Engineer: The target is a cold shock domain-containing protein from Ferruginivarius sediminum: MESTARVFPTMQNQQVPAASMTGTIKWFNTEKGYGFVRPDDGSSDIFLHITALKRANLDNVPEGAAITFEMVEAQKGRQVSKVVTVDPSTAPAKTPQGAPRGRPNGG

The starting design is a 91-residue minibinder: KKKKKKKKKGKLRKILRSKGMTDEQIELAIPLIIGFMAQERGNYDEEEIEEIEDEVEDMDEEGFEKIKKFLKENKDYVPPDFKEVLKIIIS

Predicted starting complex, target first:
Amino acid sequence: MESTARVFPTMQNQQVPAASMTGTIKWFNTEKGYGFVRPDDGSSDIFLHITALKRANLDNVPEGAAITFEMVEAQKGRQVSKVVTVDPSTAPAKTPQGAPRGRPNGG
Amino acid sequence: KKKKKKKKKGKLRKILRSKGMTDEQIELAIPLIIGFMAQERGNYDEEEIEEIEDEVEDMDEEGFEKIKKFLKENKDYVPPDFKEVLKIIIS
């Protein structure tokens, strides 16, 4: 209980590791190079840059996919800083035009 | 993708290019600027982002100075992939 009011823990690894957040892809547009994540806790959407996806070896994410991520909170908004996982199989099964590939059998 | 809006598109891109950015760096800088503007306004829907994109593409020197000042204040809170383009923007 010591380091009260001494230093700001924001720039050092004295911060506990940011807890990963979970959410779903609200939308992501590869031509624009960004989109937004809707957090599971119902808080405000979080900005997602394509570079965070590329660091995780991804070029795209489907709308509705589950995502686990770390974020940074600036004075005016939050941004995904690291994509931990993306599970595209959680994208809504209500794609009405059934993609020609990756169809689940029986649902 | 090229837009046929004919309204001074590329003013910001010209400013960024004059600062020595490559086309690849400009493609990083534009989303960075748009993302901060979207979060400042609370606009998260793709259609409303298109309005912000048009505003960014049509941005003149006055608008760029505001963005530059904002980015200077937030330079430590951007993802690492943007640090090079951020340095060019605020220099």

How does it sit?

Analyst: All structures and outcomes here are computed, not measured. I label target residues as such; the rest are the binder's. P31, I34, A38, Y44 and I49 cover an aromatic patch formed by target W27, Y34 and F36. Nearby acidic residues pair with target K26, K32 and K76, while Y77 rests against target A74 and F82 against target H49.

Engineer: Would you expect F36M+Y77W+D81P to destabilise the complex?

Analyst: No, predicted stability stays about the same, so the start remains the current lead. The larger W77 reaches beyond target A74 to target F47 and G77 through Q79, but P81 gives up a hydrogen bond to target T51 and a salt bridge to target R55. Gain and loss may cancel.

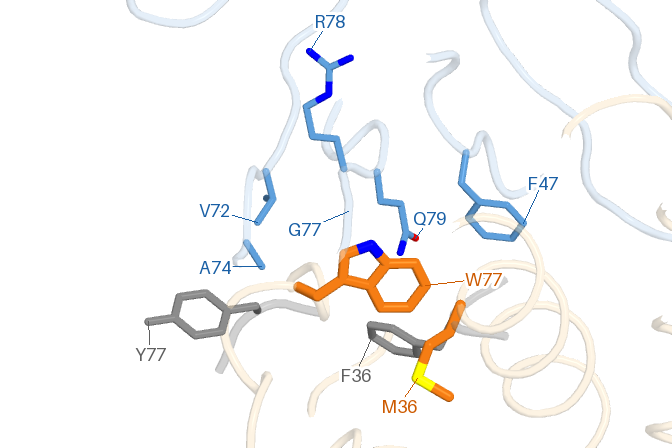
Y77W and F36M near target F47, A74 and Q79, with old side chains gray, new ones orange and target residues blue. Throughout, dashed lines are the polar contacts of just the one model drawn; the discussion ignores those that don't recur across predictions.

Engineer: With L28Q+F70H+Y77K, does the binder become less sticky?

Analyst: Yes, it is predicted to be less sticky, with no reliable placement. Replacing the rings that lie against target K76 and A74 with more polar groups may cost packing, but no edit is isolated.

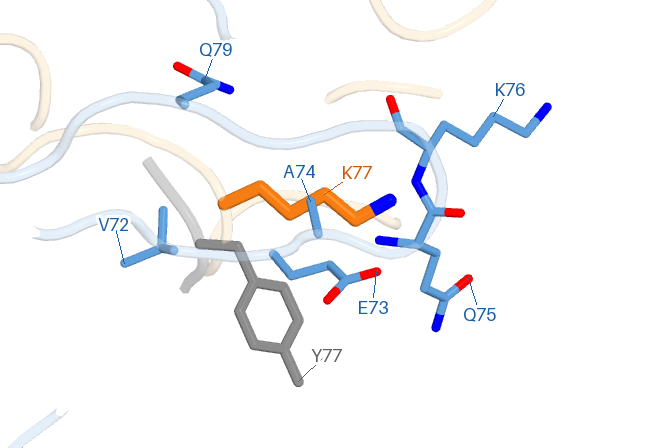
Y77K, laid onto the earlier pose, near target A74 and K76.

Engineer: Would ordering F70L+F82L give me a better binder?

Analyst: Yes, a better one in the predictions, and it becomes the current lead. L70 lets go of target K76, while L82 keeps the contact with target H49. L28 now settles against target H49 and T51, though D81 loses its hydrogen bond. Smaller side chains may allow closer seating there.

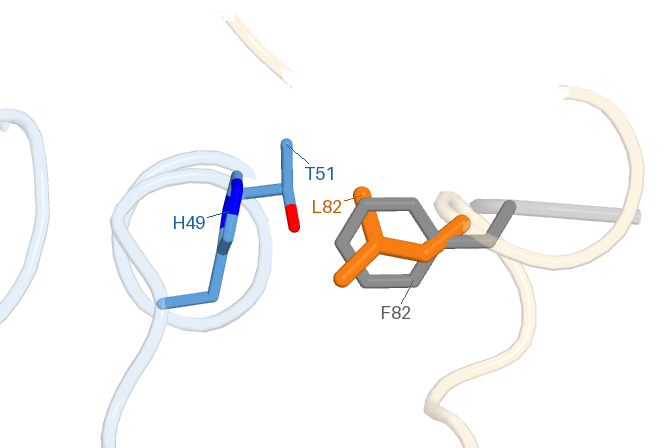
F82L beside target H49 and T51.

Engineer: Is the D76N version better than the current lead?

Analyst: No, they are modelled as on par, so the edit is dropped. Neither side chain at this loop position holds the target steadily, which may be why the charge matters little.

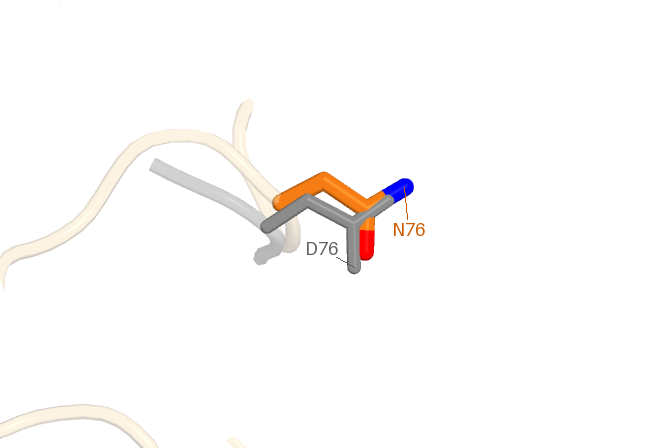
D76N, with no target residue close enough to draw.

Engineer: Might L28I+P31A+Q39L bind more poorly?

Analyst: Yes, far poorer binding is expected, without a dependable pose. Leucine's side chain cannot replace the hydrogen bond from Q39 to the backbone of target R78. The other edits, facing target H49 and Y34, could also contribute.

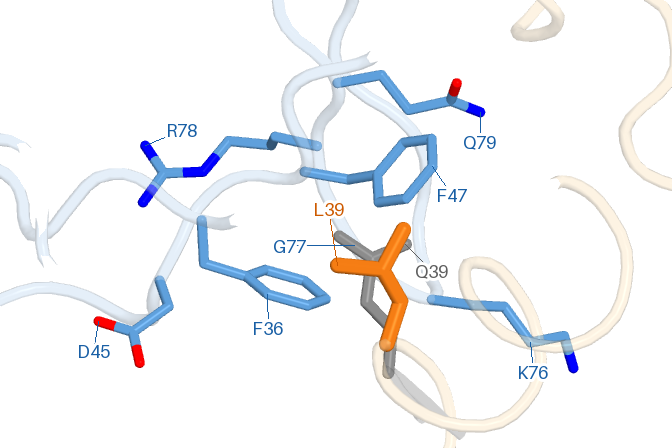
Q39L near target F36, G77 and R78.

Engineer: Would E53W+Y77M destabilise the complex?

Analyst: Yes, it is likely destabilised. In helix 3, W53 touches target K32 and Y34 but loses glutamate's salt bridge and hydrogen bond to them. That may be the cost, although M77 also trades target E73 for target Q79.

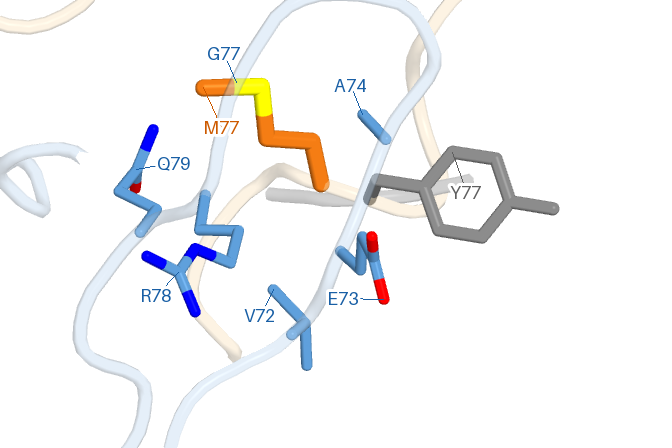
Y77M near target E73, A74 and Q79.

Engineer: Does Y77F+P79T+L82Q make the binder less sticky?

Analyst: No, it is predicted to be stickier, and becomes the current lead. Without its hydroxyl, the ring at 77 moves from target E73 and A74 onto target F47 and G77 through Q79, with a backbone hydrogen bond to the last. T79 adds contact with target S81, and Q82 swaps packing against target H49 for hydrogen bonds to target T51 and Q79. All three may help.

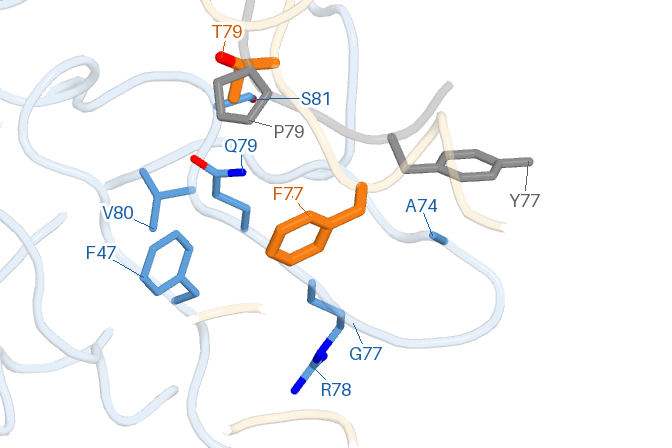
Y77F and P79T near target F47, Q79 and S81.

Engineer: Would ordering P31A alone get me a better binder?

Analyst: Yes, the predictions favor it, and it joins the current lead. Alanine lies against target Y34 just as proline does, so new contacts don't explain the gain. It probably suits helix 2 better by restoring a backbone amide hydrogen. Its earlier appearance in a losing design shows how grouped edits can hide a useful one.

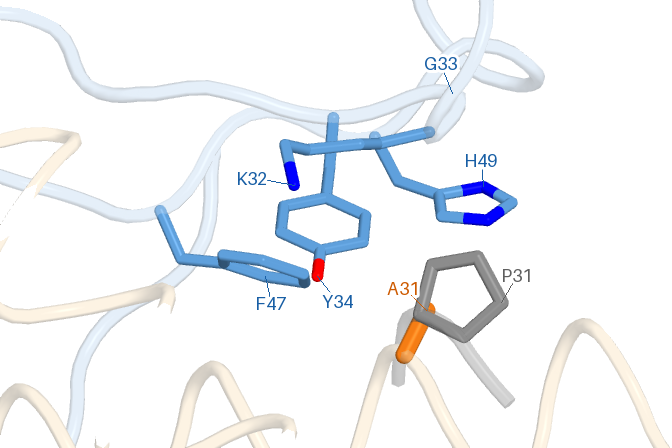
P31A near target Y34, F47 and H49.

Engineer: Is L28R+E46Q+F77I better than the current lead?

Analyst: No, it is modelled as far poorer. Q46 loses the hydrogen bond to target N29 and only grazes target W27. I77 keeps its backbone hydrogen bond but leaves target F47, suggesting that a ring fits there better. R28 still meets target H49.

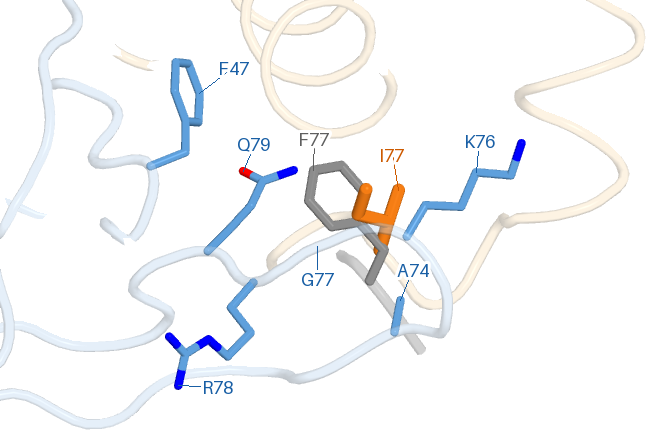
F77I near target F47, A74 and Q79.

Engineer: Might L28E+E46N be expected to bind more poorly?

Analyst: Yes, much poorer binding is expected, even though E28 gains a salt bridge to target K54. The shorter N46 hydrogen-bonds to target W27 but loses target N29 and K32, while A38 and Q39 come off target F36. A new charge pair apparently cannot offset those losses.

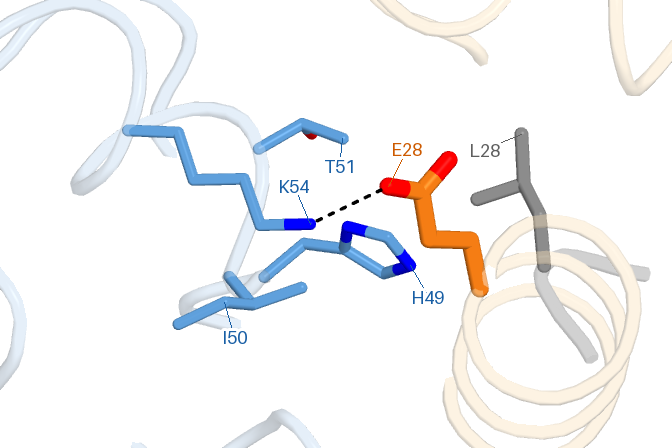
L28E near target H49, T51 and K54.

Engineer: Would you expect E50R+N74V to destabilise the complex?

Analyst: Yes, severely, according to the predictions. N74 hydrogen-bonds to the backbone of target Q75 and K76, which valine's side chain cannot do. R50 makes no lasting contact, and its positive charge may be unwelcome near target K32.

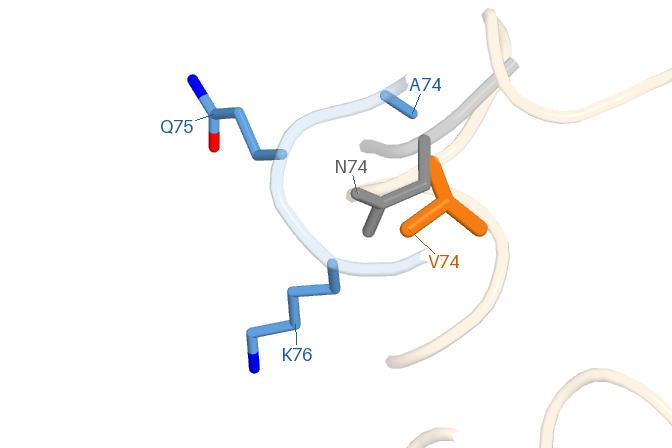
N74V beside target A74, Q75 and K76.

Engineer: With E40Q+N74D+V78I, is the binder less sticky?

Analyst: Yes, it is predicted to be far less sticky. D74 preserves the hydrogen bonds to the target backbone, and position 78 remains peripheral. Q40 loses the salt bridge to target K76, a plausible but unisolated cause.

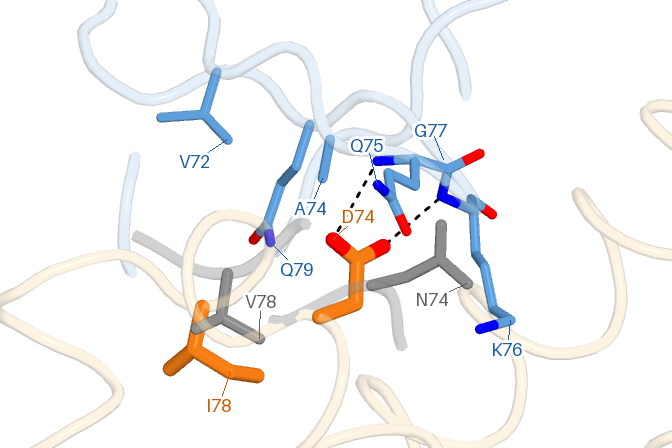
N74D and V78I near target Q75, K76 and Q79.

Engineer: Would ordering G35K improve on what I have?

Analyst: No, expect a much worse binder. G35 in helix 2 sits just off target F36 and F47. Lysine reaches target F47 and hydrogen-bonds to target Q79, but the binder shifts and A38 and Q39 lose target F36. There seems to be too little room for a long side chain.

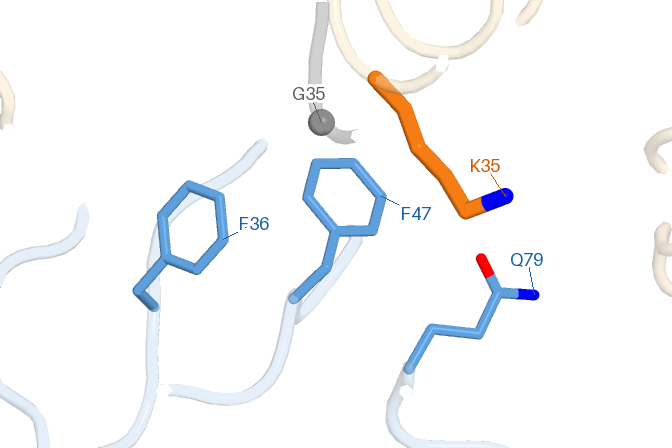
G35K near target F36, F47 and Q79.

Engineer: Is the L32M version a better binder than the current lead?

Analyst: No, its computed binding is far poorer. L32 only brushes target F47 and Q79, and M32 has no stable contact, so local contacts hardly explain the drop. N74 loses its hydrogen bonds, suggesting an indirect effect.

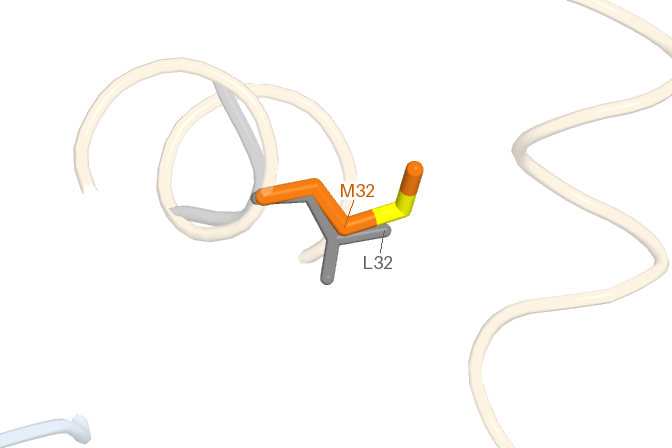
L32M, with the old binder laid onto the new pose and no target residue close enough to draw.

Engineer: Might A38Y+E46A+E53A bind more weakly?

Analyst: Yes, far weaker binding is expected, and no trustworthy pose emerges. The alanines remove side chains that engage target W27, N29, K32 and Y34, while tyrosine adds bulk against target F36. Either change could be responsible.

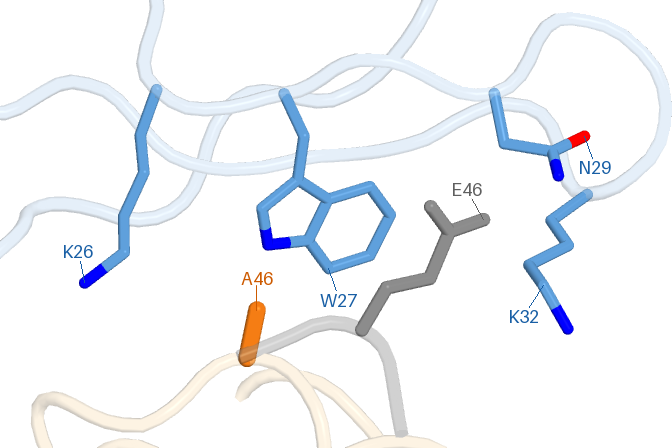
E46A, laid onto the earlier pose, near target W27, N29 and K32.

Engineer: Would Q39S+I49V+D76N destabilise the complex?

Analyst: No, it is likely stabilised, and this becomes the current lead. S39 gives up the hydrogen bond to target R78, V49 keeps target W27 but leaves target F36, and N76 stays against target A74. Those contacts don't explain the gain. Elsewhere, E40 packs against target K76 and E46 gains a salt bridge to target K32, so smaller side chains may let their neighbours settle.

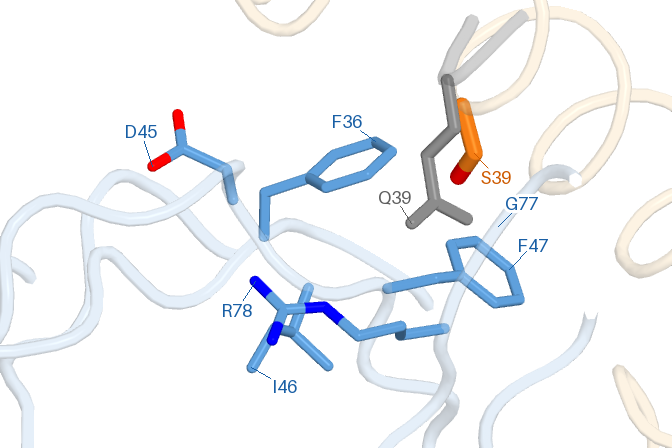
Q39S near target F36, F47, G77 and R78.

Engineer: Does A38Y+Q82T leave the binder less sticky?

Analyst: Yes, much less sticky in the predictions. T82 loses glutamine's hydrogen bond to target Q79. Y38 still touches target F36, but E46 and E50 lose their salt bridges to target K32, perhaps because the larger ring disturbs the fit.

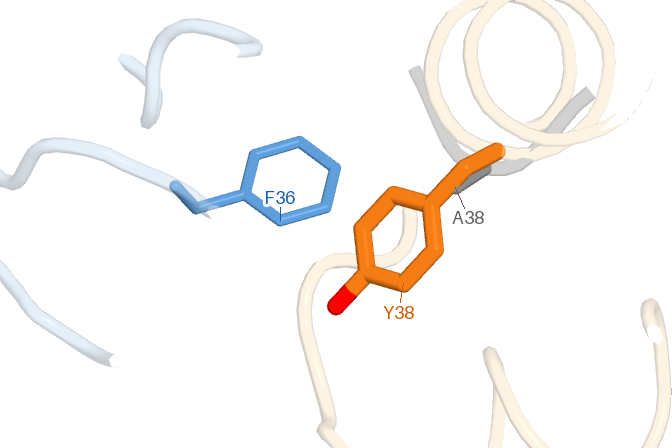
A38Y against target F36.

Engineer: Which design is best overall?

Analyst: The one carrying P31A+Q39S+I49V+F70L+D76N+Y77F+P79T+F82Q, predicted to bind far better than the start, with a confidently modelled interface: KKKKKKKKKGKLRKILRSKGMTDEQIELAIALIIGFMASERGNYDEEEVEEIEDEVEDMDEEGFEKIKKLLKENKNFVTPDQKEVLKIIIS

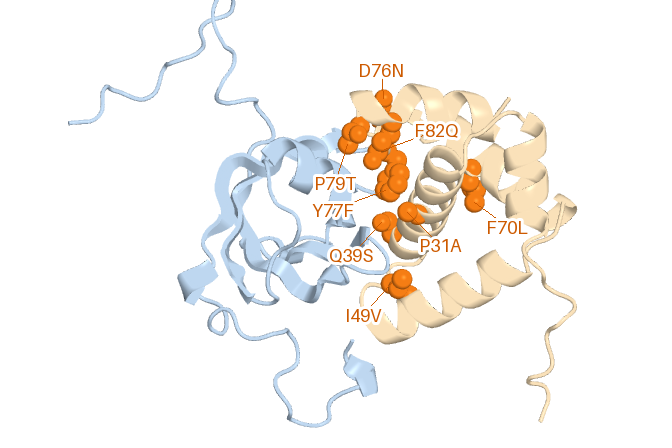
The final complex, with the target pale blue, the binder pale orange and side chains that differ from the start as orange spheres.

Engineer: What does this target want from a binder?

Analyst: The predictions favor close coverage of its aromatic patch, target W27, Y34 and F36, by A31, I34, A38, Y44 and V49. Helix 2 does best with small residues at 31, 35, 38 and 39; single edits support the first two, and only grouped edits the others. Around the patch, they favor acidic E40, D45, E46, E50 and E53 facing the target's lysines.

Further along, they favor phenylalanine at 77 against target F47, and hydrogen-bonding side chains at 74 and 82 for the target's loop backbone and target Q79. They argue for keeping L32, and against adding bulk at 35 or 38, removing those acids, or gaining peripheral contacts at the expense of packing against target F36.